# Mutational analysis of a nanobody against a phasin family protein

The nanobody covers a helical surface of its target, a phasin family protein, where hydrophobic and aromatic side chains lie among threonines, acidic residues and a lysine. It meets this surface mainly through its third complementarity-determining region (CDR3). All structures and effects on binding described here come from computation, not experiment.

Target sequence: MSDQNARTPLDHVNATVTQLKEMHHYAKNNVELLTTQWLLFDGELKKLGKAAVVEDLMTRQGEFYDAVEAAIKELEELAVTLQPPPEEPA

Starting nanobody: AVQLQASGGGFVQPGGSLRLSCAASGFTDSIKAMGWFRQAPGKEREFVSAITMSGGSTYYADSVKGRFTISRDNSKNTVYLQMNSLRAEDTATYYCAATLVPFGFVLREEFYDYWGQGTQVTVSS

Residues are numbered sequentially along each chain, not by an antibody convention. Each variant is made from the running best, initially the starting nanobody, and compared with it.

## 1. P102V

P102V is predicted to strengthen binding greatly. In CDR3, Pro102 lies against target Thr35 and Met58, whereas valine keeps only Thr35. The contacts do not explain the gain, although replacing proline frees a backbone NH and may let the loop settle more favorably. This variant becomes the running best.

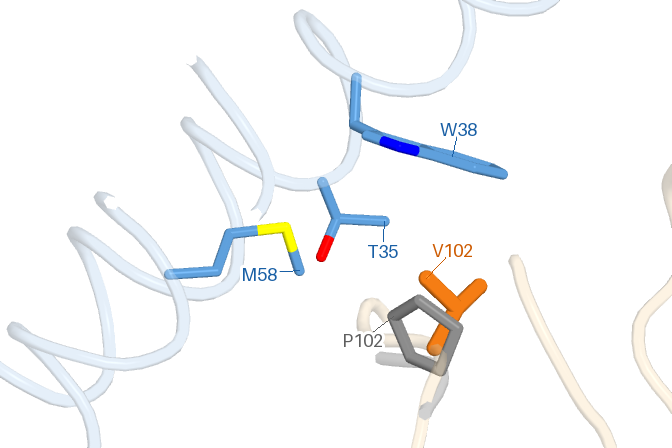
P102V beside target Thr35, Trp38 and Met58, with the old side chain in gray, the new one in orange and target residues in blue. Each close-up shows one of several predicted models, with close polar atoms joined by dashes; the description keeps to bonds found in a majority of the models.

## 2. K32L/F111D

Together, K32L/F111D is predicted to weaken binding severely. Binder Lys32, in CDR1, contacts target Thr35 and Leu39, while Phe111, in CDR3, rests against target Lys28, Val31 and Tyr65. The variant cannot be placed reliably on the target. Putting a carboxylate in the ring's largely nonpolar site is plausibly costly, but neither mutation is isolated.

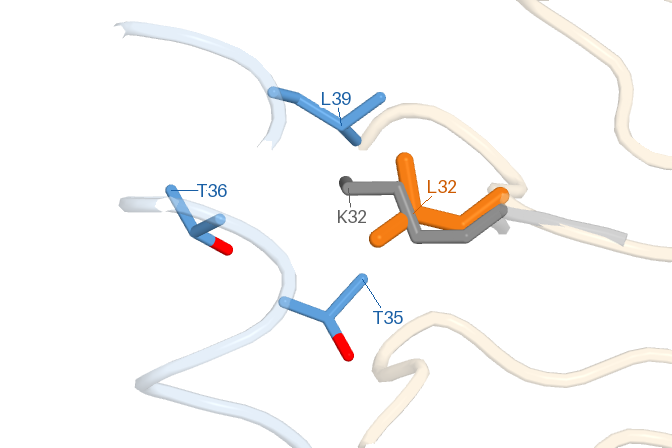
K32L near target Thr35, Thr36 and Leu39, with the variant superimposed on the earlier design's pose.

## 3. F105Y/E110L

Predicted binding weakens sharply with F105Y/E110L. In CDR3, Phe105 sits against target Val31, Met58 and Gly62, and Glu110 contacts target Tyr65 and makes a backbone hydrogen bond with target Lys28. No dependable pose emerges for the variant. The added hydroxyl may suit the nonpolar site poorly, though the loss of glutamate could also matter.

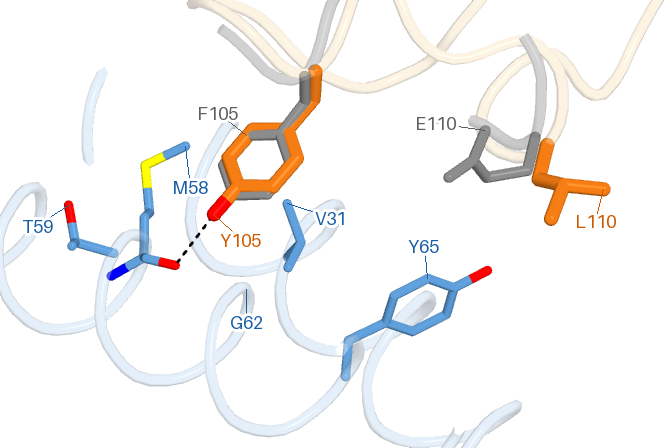
F105Y/E110L with target Val31, Met58, Thr59, Gly62 and Tyr65.

## 4. D113Y

D113Y is predicted to weaken binding. Asp113 in CDR3 forms a salt bridge with target Lys28 but lies near the like-charged target Glu32. Tyrosine contacts both and hydrogen-bonds to Glu32, which apparently does not compensate for the lost ion pair.

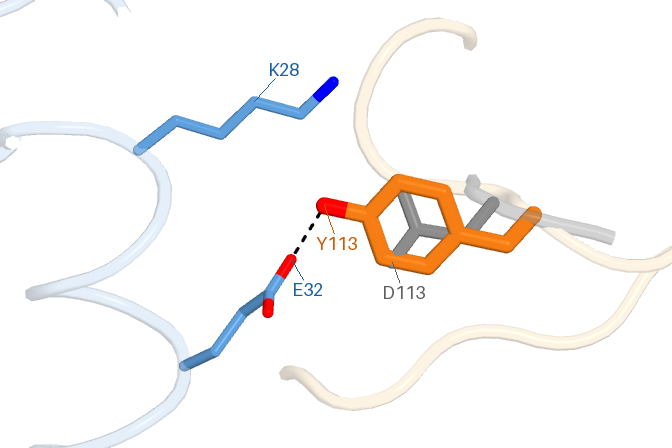
D113Y beside target Lys28 and Glu32.

## 5. V101Q/R108Y

The pair V101Q/R108Y is expected to weaken binding greatly. In CDR3, Val101 contacts target Val31 and Glu32, and Arg108 forms a salt bridge with target Asp66. The variant's placement is uncertain. It makes a hydrophobic contact residue polar and removes a complementary charge, and either change could contribute.

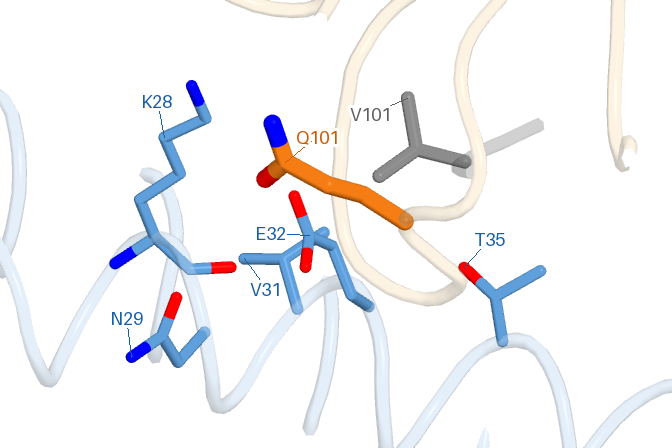
V101Q overlaid on the earlier design's pose, with target Lys28, Asn29, Val31, Glu32 and Thr35.

## 6. L100Q/F105S

With L100Q/F105S, modelled binding weakens greatly. Gln100 in CDR3 preserves leucine's contact with target Glu32, but Ser105 loses target Met58 and only grazes Val31 and Gly62. Binder Arg108 gains contacts with target Gly62 and Tyr65, including a hydrogen bond to the Gly62 backbone. These seem insufficient to offset the changes, of which the missing ring is the likelier cause.

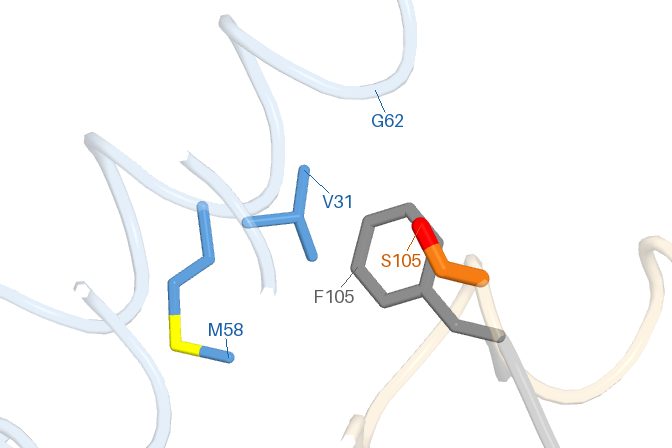
F105S with target Val31, Met58 and Gly62.

## 7. V101S/F105N

V101S/F105N is predicted to weaken binding severely. Binder Val101 and Phe105 both contact target Val31, and with smaller, polar replacements the complex has no well-defined arrangement. Loss of hydrophobic cover around Val31 is a reasonable explanation.

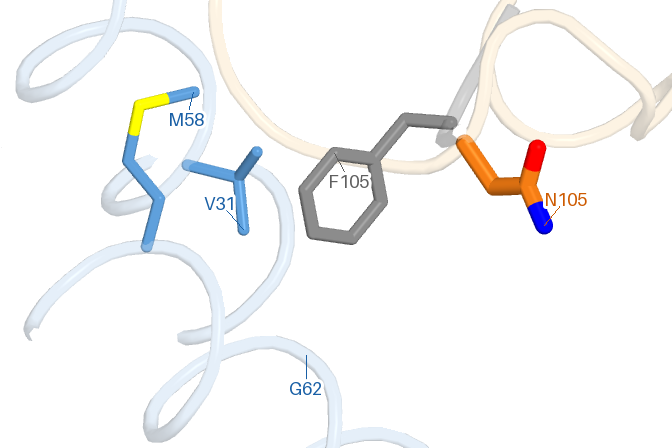
F105N superimposed on the earlier design's pose, near target Val31, Met58 and Gly62.

## 8. F105A

On its own, F105A is predicted to weaken binding greatly. Alanine only brushes target Val31 and no longer reaches Met58 or Gly62. Nearby, binder Phe103 loses target Trp38, while binder Val102 gains that contact and a backbone hydrogen bond with target Thr35. This single mutation shows the importance of Phe105, whose ring probably fills the space left open by the target's glycine.

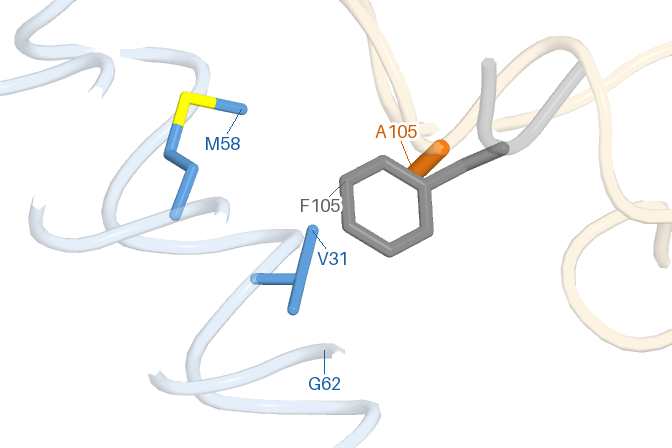
F105A beside target Val31, Met58 and Gly62.

## 9. R108Y

Computed binding weakens with R108Y. The salt bridge to target Asp66 disappears, tyrosine finds no lasting partner, and binder Glu110 loses its backbone hydrogen bond with target Lys28. The penalty is smaller than for V101Q/R108Y, suggesting that V101Q adds to the loss in that pair.

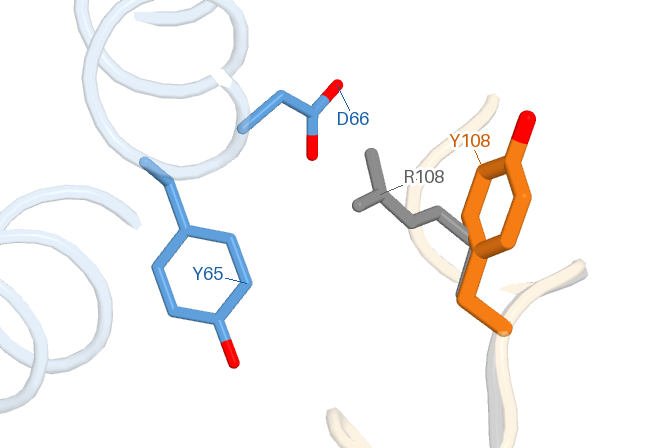
R108Y with target Tyr65 and Asp66.

## 10. L100F

L100F is predicted to leave binding essentially unchanged. Both side chains lie against target Glu32, and an aromatic ring appears to offer no advantage beside this acidic residue. The running best keeps Leu100.

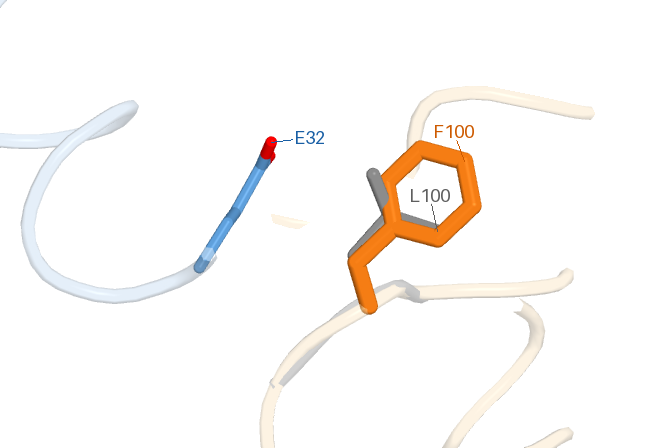
L100F next to target Glu32.

## 11. R108K/F111S

R108K/F111S is expected to weaken binding sharply. Binder Arg108 pairs with target Asp66 and Phe111 covers target Lys28, Val31 and Tyr65, but the variant's contacts cannot be assigned reliably. Because lysine retains the positive charge, loss of the ring may be the greater disruption.

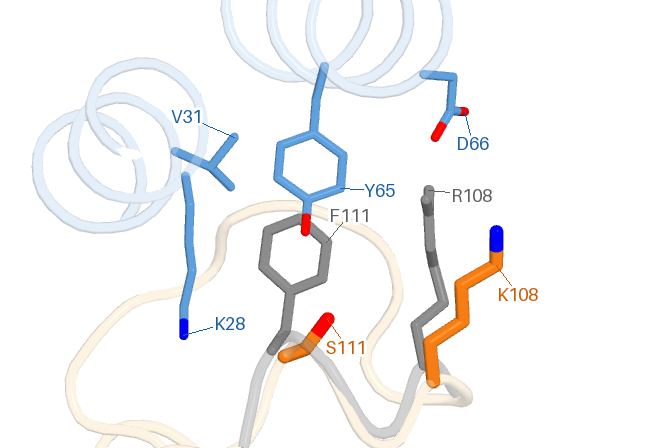
R108K/F111S overlaid on the earlier design's pose, with target Lys28, Val31, Tyr65 and Asp66.

## 12. S54N/F103M

The combination S54N/F103M is predicted to strengthen binding. In CDR2, Asn54, like serine, makes only marginal contact with target Leu39. In CDR3, Met103 retains phenylalanine's contacts with target Trp38, Glu55 and Met58, and binder Val102 now reaches Trp38. A flexible chain may fit here better than a rigid ring, although the two effects are not separated. Both mutations join P102V in the running best.

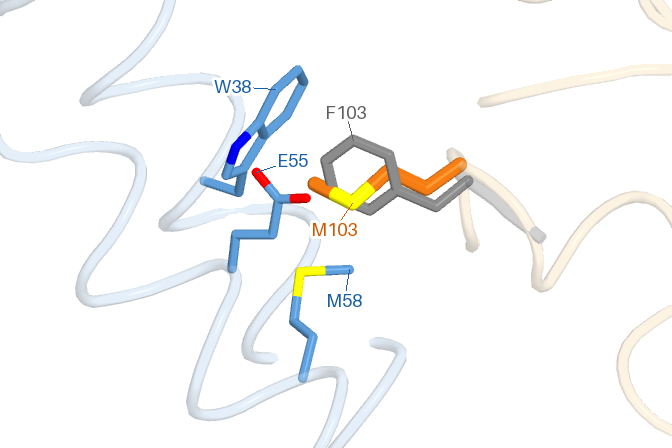
F103M among target Trp38, Glu55 and Met58.

## 13. L100N/M103L

Predicted binding strengthens with L100N/M103L. Asn100 still contacts target Glu32, and Leu103 still meets target Trp38, Glu55 and Met58, so the contacts do not account for the gain. An amide may suit the acidic neighbor, or leucine may fill its site while giving up less flexibility than methionine. Both mutations are carried forward.

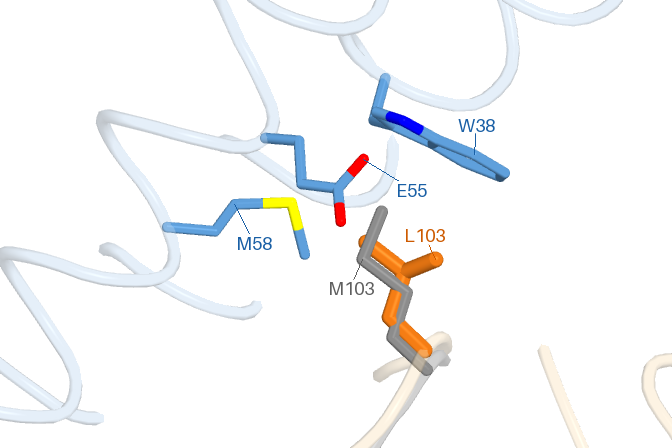
M103L with target Trp38, Glu55 and Met58.

## 14. N100G/F105L

N100G/F105L is predicted to weaken binding greatly. Where Asn100 rests against target Glu32, glycine only skims Glu32 and Thr35. Leu105 keeps target Val31 but loses Met58 and Gly62. Binder Glu110 and Phe111 also lose target Tyr65 and Val31, respectively. Leucine may be too short for the site, and glycine may loosen the loop.

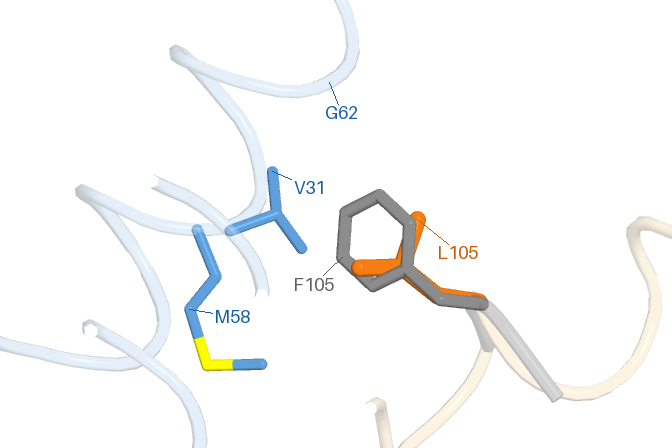
F105L near target Val31, Met58 and Gly62.

## 15. L103N/D113V

For L103N/D113V, the prediction is weaker binding. Asn103 retains target Trp38 but loses Glu55 and Met58, while Val113 gives up the salt bridge to target Lys28 and scarcely reaches Glu32. Reduced hydrophobic contact and the lost charge may both contribute.

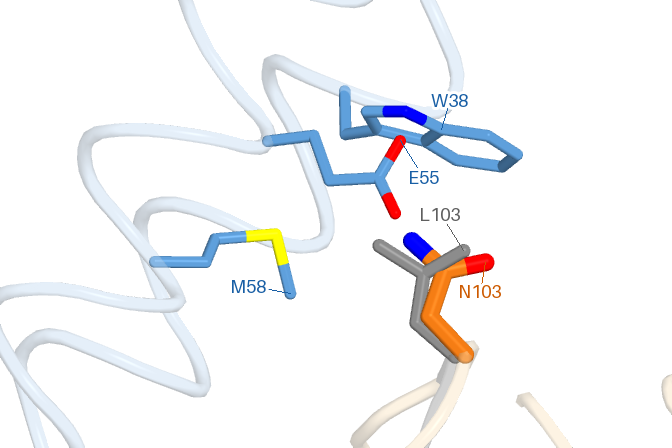
L103N beside target Trp38, Glu55 and Met58.

## 16. R108L/F111L

Modelled binding weakens severely with R108L/F111L. The mutations remove the charge that pairs with target Asp66 and the ring that meets target Lys28, Val31 and Tyr65, leaving the pose unresolved. Hydrophobicity alone appears inadequate at one or both positions.

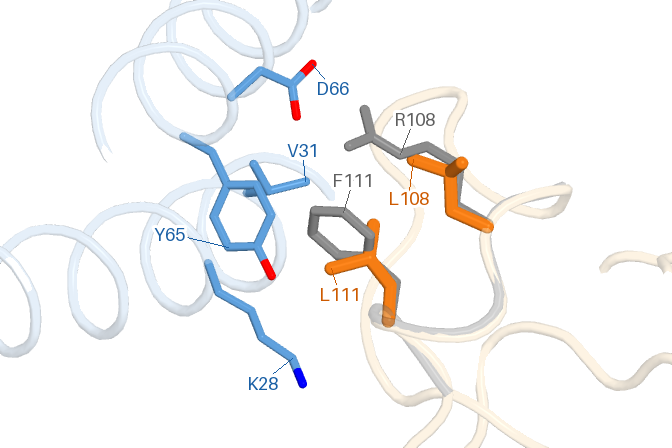
R108L/F111L superimposed on the earlier design's pose, with target Lys28, Val31, Tyr65 and Asp66.

## 17. F105M/D113E

F105M/D113E is predicted to weaken binding greatly. Met105 contacts target Val31 and Gly62 but loses Met58. Glu113 loses the salt bridge to target Lys28 while remaining near the negative charge of target Glu32. Both mutations preserve broad chemical character, so shape and length probably matter.

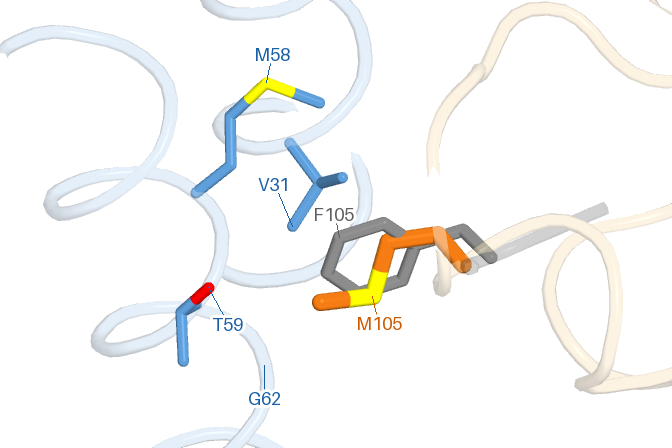
F105M with target Val31, Met58, Thr59 and Gly62.

## Final design and target preferences

The overall best is variant 13, which carries S54N/L100N/P102V/F103L relative to the start. It is predicted to bind much more strongly than the starting nanobody, and its interface is modelled with confidence.

Final sequence: AVQLQASGGGFVQPGGSLRLSCAASGFTDSIKAMGWFRQAPGKEREFVSAITMNGGSTYYADSVKGRFTISRDNSKNTVYLQMNSLRAEDTATYYCAATNVVLGFVLREEFYDYWGQGTQVTVSS

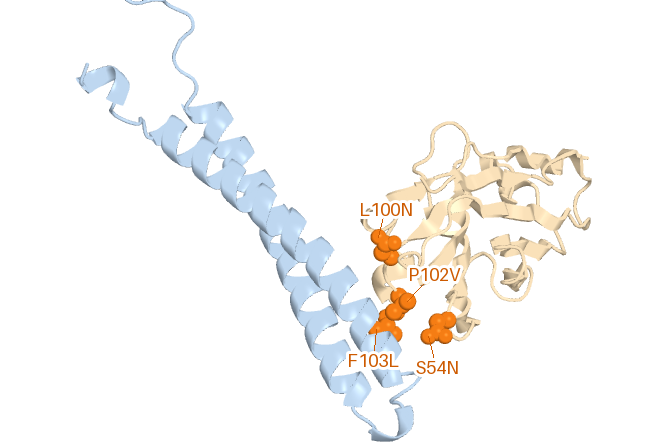
The final complex, with the target in pale blue, the binder in pale orange and side chains that differ from the start as orange spheres.

The predictions favor a hydrophobic CDR3 core, with Phe105 over target Val31, Met58 and Gly62, Phe111 against target Lys28, Val31 and Tyr65, and Val101 beside target Val31. Of these, only Phe105 is tested alone. Flanking salt bridges are also favored, from binder Arg108 to target Asp66 and from binder Asp113 to target Lys28.

Near target Thr35 and Trp38, valine is strongly preferred to proline at binder position 102, and paired mutations point to an aliphatic residue such as leucine at 103. Position 100 appears more tolerant, accepting leucine, phenylalanine or asparagine. Binder Lys32 and Asn54 contact target Leu39, but their individual contributions are unresolved. The predictions argue against making the core smaller or more polar, replacing Phe105 or Phe111 even with other hydrophobic residues, and disturbing either salt bridge.